# Side-chain swaps in a minibinder against a core-binding domain protein

The target is a core-binding (CB) domain-containing protein from Actinomycetes.

Target sequence: MDWTRAGLTEAGFVGFVRFTALPETPVPAGAGVYVILRTNNEPPRFRHRSPAGCFKGKDPSVTDAELADAWLAHALVLYIGKAGIGSTGRRGLRKRLDEYRRHGAGEPVGHWGGRYIWQLEGSDQFLVAWKGIHGQDPESVEAELITDFVETHGARPFANRKAGRSVARRARHRAS

Starting binder sequence: GVRLFVEYLLTLPALSDDIKDIIAELPKEESGQRFFARLLAAVQSGREADYAAVEEEYEDDPDRFFVVFAVKDALQ

The two are predicted to dock like this:
């Protein structure tokens, strides 16, 4: 797919709202995938310390060297995530994105994946977009998106660090 | 084994309904079995280093990461 806002829209992603707008936005409660986009192509400026919460006493901050090593200068999408629907239907996109927002706002909540974005200056301007999923496994759809991103950009998104699904392990078809 | 461990976790009153929902929803195939086997081994050893290794492996998987901390807190 094309990893621009237009390409994401063509692939069925909707929303494209700032984190702070999420509480007033009708984010679906069901299963899905989501992405975080930066709004410009300017060189990054890294915050020395993360404003995100200290979940279970863990400092979310990472070093400038780690941030620079992860950075992809030409990539618009910073993070790819998933949300499952839980047995009660309460743990989908709405809850997951609320957790992400709250973690970035300094609350000690467990959206640890994707935390690198909070050390970027301008993170309050980043856009959130999502795509509801029915009849498919969100973990599989996320893995397909990450594989496509890696094929396009040569690396995982800036904030996708330890997804357990390295490029060498993207061979889902070897399980068939 | 892993199946009995998952059943046990789902009975723990110290685990929230949200955590139990996550545990119930995780894949029962190879990837879910690996996670619960790793977590079970840490629970059996009781060592902080074994829990920390599982936390590090799954830190970019919010569901599994959250479960590790919740189970550790419930069983300490």
């Amino acid at each position: 797919m094309d990893w621009t806002r237009a390409g994401l829209t063509e692939a069925g992603f909707v929303g494209f709202v700032r984190f702070t707008a999420l509480p007033e936005t009708p984010v679906p409660a069901g299963a899905g995938v989501y992405v975080i986009l930066r709004t410009n192509n300017e060189p990054p400026r890294f915050r020395h310390r993360s404003p995100a919460g200290c979940f279970k006493g863990k400092d979310p901050s990472v070093t400038d060297a780690e941030l620079a090593d992860a950075w992809l200068a030409h990539a618009l999408v910073l993070y790819i995530g998933k949300a499952g629907i839980g047995s009660t239907g309460r743990r989908g996109l709405r809850k997951r994105l609320d957790e992400y927002r709250r973690h970035g706002a300094g609350e000690p909540v467990g959206h640890w994946g994707g935390r690198y974005i909070w050390q970027l200056e301008g993170s309050d301007q980043f856009l959130v977009a999502w795509k509801g999923i029915h009849g498919q496994d969100p973990e599989s759809v996320e893995a397909e998106l990450i594989t496509d991103f890696v094929e396009t950009h040569g690396a995982r998104p800036f904030a996708n660090r330890k997804a357990g699904r390295s490029v060498a392990r993207r061979a889902r078809h070897r399980a068939s | 084994g892993v199946r009995l461990f998952v059943e046990y976790l789902l009975t723990l009153p110290a685990l929230s309904d949200d955590i139990k929902d996550i545990i119930a929803e995780l894949p029962k195939e190879e990837s879910g079995q690996r996670f619960f086997a790793r977590l079970l081994a840490a629970v059996q050893s009781g060592r902080e280093a074994d829990y920390a290794a599982v936390e590090e492996e799954y830190e970019d998987d919010p569901d599994r990461f959250f479960v590790v901390f919740a189970v550790k807190d419930a069983l300490q």

All structures and effects on binding described here are computed rather than measured.

Candidate 1. Swapping glutamate 25 to tyrosine in the binder's second helix is predicted to be damaging. Glu25 rests against Gly86 in a target loop, whereas the tyrosine variant cannot be placed reliably on the target. A bulky aromatic ring may suit this loop less well than a flexible acid.

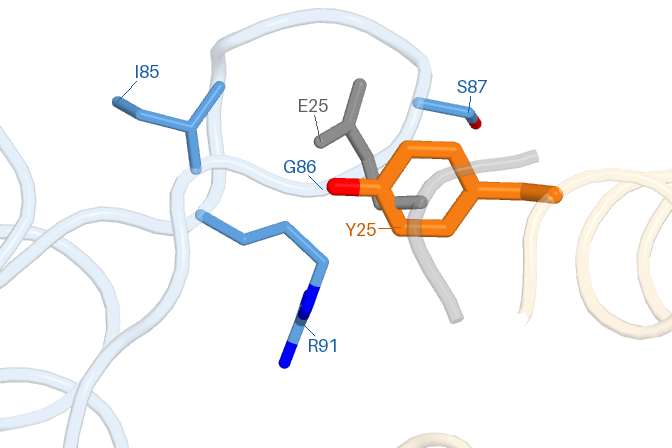
Glutamate 25 (gray) to tyrosine (orange), with target residues Ile85, Gly86, Ser87 and Arg91 in blue. Dashes in these pictures mark polar contacts in a single prediction; the text counts only contacts that most of the models share.

Candidate 2. Changing phenylalanine 65 to serine in the binder's fifth helix makes the modelled interaction weaker. The ring lies against the target's Phe55, Lys58 and Trp112, and with serine no dependable binding arrangement emerges. A small polar group probably cannot replace the packing against aromatic rings and a lysine's hydrocarbon stem.

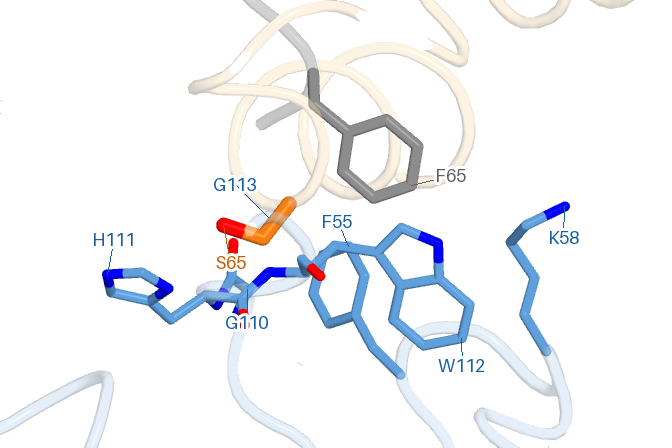
Phenylalanine 65 to serine, overlaid on the earlier design's pose, near target Phe55, Lys58 and Trp112.

Candidate 3. Aspartate 60 to lysine, in the loop before the binder's fifth helix, scores far below the running best. Asp60 contacts the target's Arg161 and hydrogen bonds to its backbone, while the variant's position is uncertain. Lysine's side chain cannot accept a hydrogen bond, and its positive charge is probably unwelcome beside arginine.

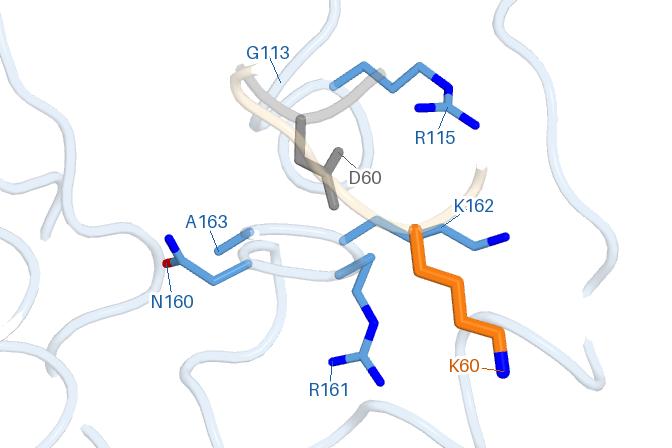
Aspartate 60 to lysine, overlaid on the earlier design's pose, near target Arg115, Asn160 and Arg161.

Candidate 4. Alanine 24 to glycine, in the binder's second helix, is predicted to be advantageous. Alanine has no consistent partner, and glycine only grazes the target's Ser87. Nearby, however, binder Asp21 gains contact with target Gly86 and a hydrogen bond between its own backbone and that of Ser87. Binder Glu25 also reaches target Gly84, although binder Pro62 loses target Arg96. Removing the methyl group may let the helix settle closer to the loop. This becomes the running best.

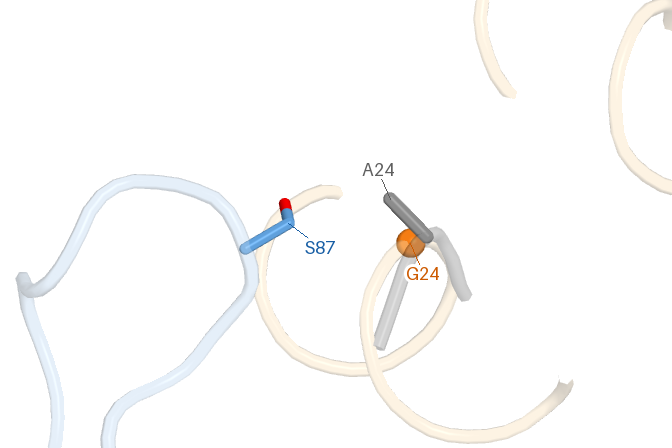
Alanine 24 to glycine, beside target Ser87.

Candidate 5. With glutamate 25 to asparagine in the binder's second helix, the modelled interaction gets much weaker. In the running best, Glu25 touches the target's Gly84 and Gly86 and hydrogen bonds to the backbone of Ile85 and Gly86. The shorter, neutral asparagine yields no trustworthy complex. Together with the tyrosine result, this suggests that the loop favors glutamate's combination of reach and charge.

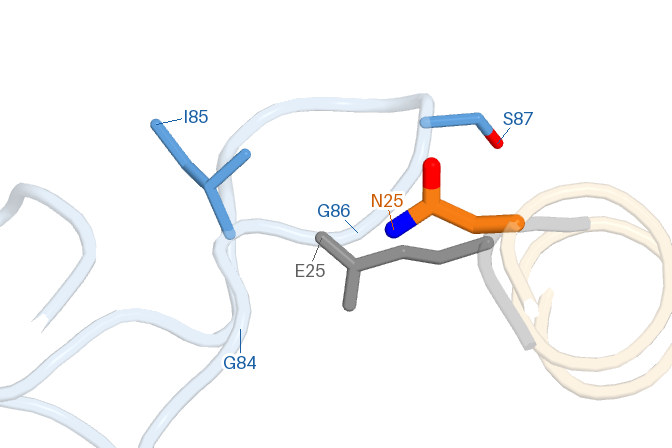
Glutamate 25 to asparagine, with target Gly84, Ile85, Gly86 and Ser87.

Candidate 6. Glycine 24 to tyrosine, in the same binder helix, scores below the running best. The ring finds no lasting partner. Binder Asp21 loses its backbone hydrogen bond with target Ser87, and binder Asp18 its salt bridge to target Arg91, though binder Pro62 regains target Arg96. That backbone bond is missing with both alanine and tyrosine, so a side chain here may hinder close approach.

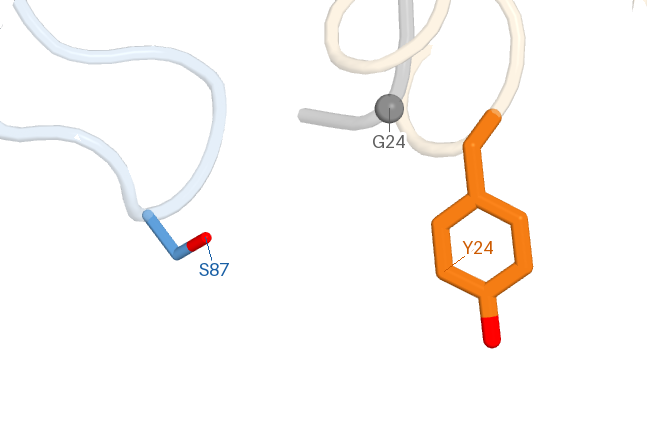
Glycine 24 to tyrosine, beside target Ser87.

Candidate 7. Swapping aspartate 17 to histidine, also in the binder's second helix, is predicted to be severely damaging. Asp17 only brushes the target's Arg90, yet the variant has no convincing placement. So light a contact does not explain the size of the effect, though losing a negative charge near an arginine-rich surface may contribute.

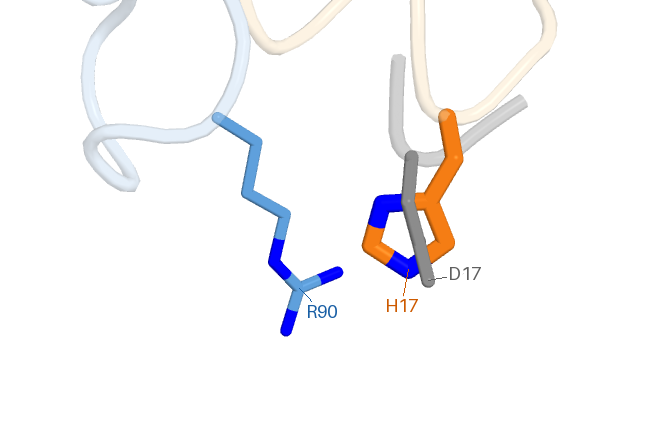
Aspartate 17 to histidine, beside target Arg90.

Candidate 8. One position along the binder, aspartate 18 to serine scores far below the running best. Asp18 forms salt bridges with the target's Arg91 and Lys95, and with serine the binding geometry becomes unreliable. Those attractions appear to outweigh any repulsion between the aspartate and the target's nearby Glu99.

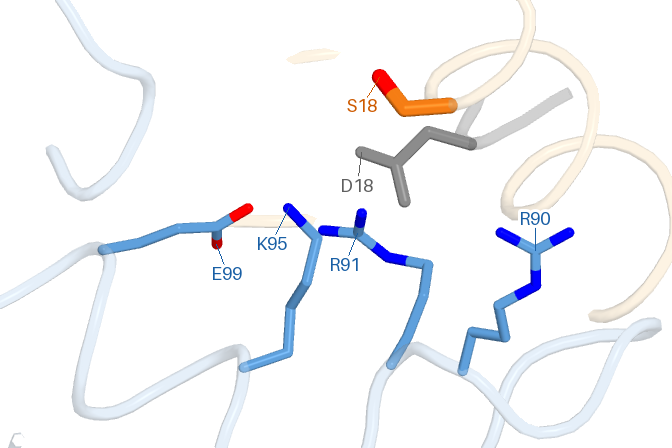
Aspartate 18 to serine, with target Arg90, Arg91, Lys95 and Glu99.

Candidate 9. Changing proline 62 to tyrosine in the binder's fifth helix makes the modelled interaction weaker. Proline touches only the target's His111. Tyrosine keeps that contact, adds target Arg96, Glu99 and Gly110, and hydrogen bonds to Glu99, while binder Glu29 loses target Asp137. More contacts therefore need not mean a better prediction. Proline's rigidity may help shape the start of this helix.

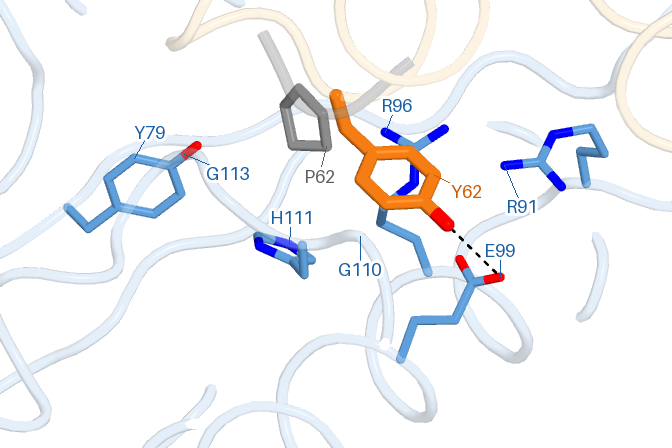
Proline 62 to tyrosine, with target Arg96, Glu99, Gly110 and His111.

Candidate 10. Arginine 64 to histidine, in the same binder helix, is predicted to be strongly damaging. Arg64 forms a salt bridge with the target's Glu139, despite sitting near the target's positive Lys82. The histidine variant cannot be positioned with confidence, plausibly because a shorter, mostly neutral side chain cannot maintain that pairing.

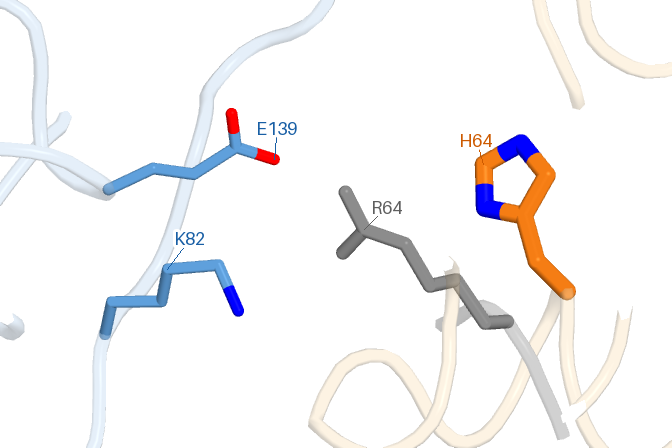
Arginine 64 to histidine, with target Lys82 and Glu139.

Candidate 11. Tyrosine 58 to serine, in the binder's fourth helix, scores far above the running best. Tyrosine skims the target's Ala163 and Gly164, and serine has no regular contact. The gains lie elsewhere: binder Asp17 settles against target Arg90, binder Asp21 hydrogen bonds to the backbone of target Gly89, and binder Pro62 meets target Arg96 again. Shedding the ring may let the whole binder seat better. The swap is carried forward with Gly24.

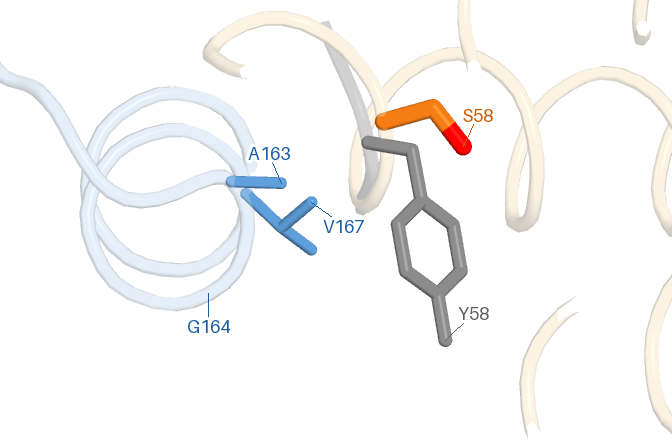
Tyrosine 58 to serine, with target Ala163, Gly164 and Val167.

Candidate 12. Aspartate 17 to glutamate, in the binder's second helix, is predicted to be tolerated, scoring about level with the running best. Asp17 now both rests on the target's Arg90 and forms a salt bridge with it, while glutamate keeps only the packing. Set beside the histidine result, this suggests that negative charge matters more than one particular bridge. Aspartate stays.

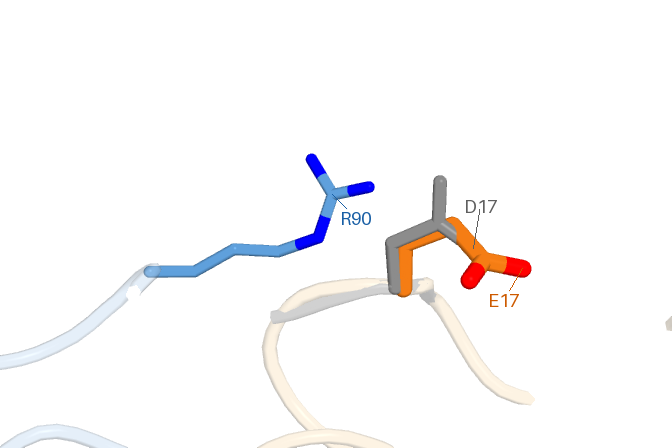
Aspartate 17 to glutamate, beside target Arg90.

Candidate 13. With serine 31 to threonine in the binder's third helix, the modelled interaction gets much weaker. Both residues hydrogen bond to the target's Glu139, so the contacts leave the drop unexplained. Threonine's extra methyl group branches close to the backbone and might crowd the site or strain the helix.

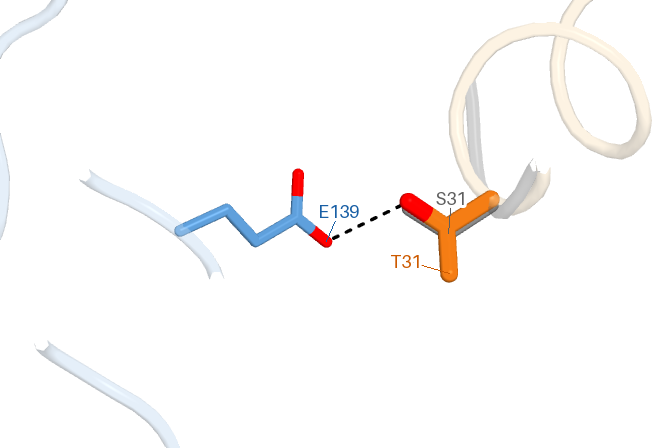
Serine 31 to threonine, beside target Glu139.

Candidate 14. Changing phenylalanine 66 to methionine in the binder's fifth helix makes the modelled interaction stronger. Phenylalanine lies against the target's Glu99 and Gly110, and methionine against Gly110 alone. A flexible nonpolar chain may fit here without pressing a ring against a charged group. Met66 joins the running best.

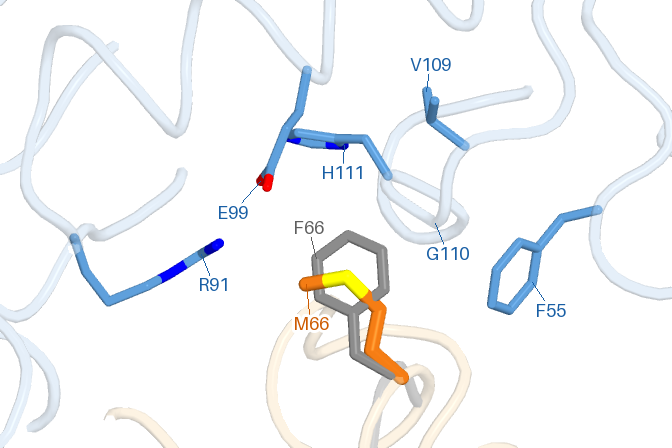
Phenylalanine 66 to methionine, with target Phe55, Glu99 and Gly110.

Candidate 15. Glutamate 56 to serine, in the binder's fourth helix, leaves the modelled interaction essentially unchanged. Glutamate makes glancing contact with the target's Ala163 and Ser166, and serine only with Ala163. This side chain seems to contribute little, and the running best keeps Glu56.

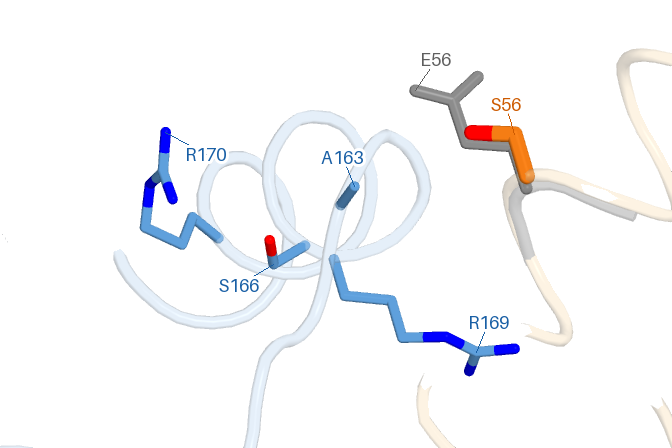
Glutamate 56 to serine, with target Ala163, Ser166, Arg169 and Arg170.

The highest-ranked design is candidate 14, which combines alanine 24 to glycine, tyrosine 58 to serine and phenylalanine 66 to methionine. It scores far above the start, and its interface is predicted with confidence.

Final binder sequence: GVRLFVEYLLTLPALSDDIKDIIGELPKEESGQRFFARLLAAVQSGREADYAAVEEESEDDPDRFMVVFAVKDALQ

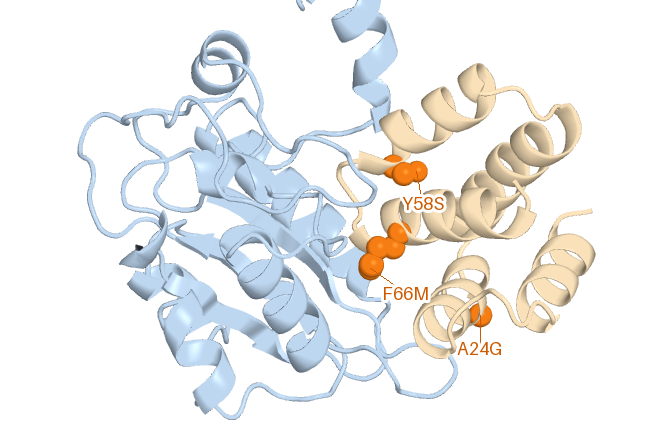
The final complex, with the target pale blue, the binder pale orange and the side chains that differ from the start as orange spheres.

Against this target, the predictions favor acidic binder residues facing basic side chains and exposed loop backbone. Binder Asp18 pairs with target Arg91 and Lys95, and either acid serves at binder position 17 beside target Arg90. Binder Glu25 bonds to the backbone of target Ile85 and Gly86, and binder Asp60 to that of target Arg161. The binder's Asp21, Asp63 and Asp73 fit the same pattern, although no swap tests them.

Elsewhere, the predictions favor binder Arg64 and Ser31 facing the target's Glu139, and an aromatic ring at binder position 65 against target Phe55 and Trp112. They also prefer rigid proline at binder position 62, flexible methionine at 66, and small residues at 24 and 58, which seem to let other contacts form. The changes to avoid in the binder are neutralizing or reversing the key charges, stripping the ring from position 65, branching the side chain at 31, and placing bulky tyrosine at 24, 25, 58 or 62.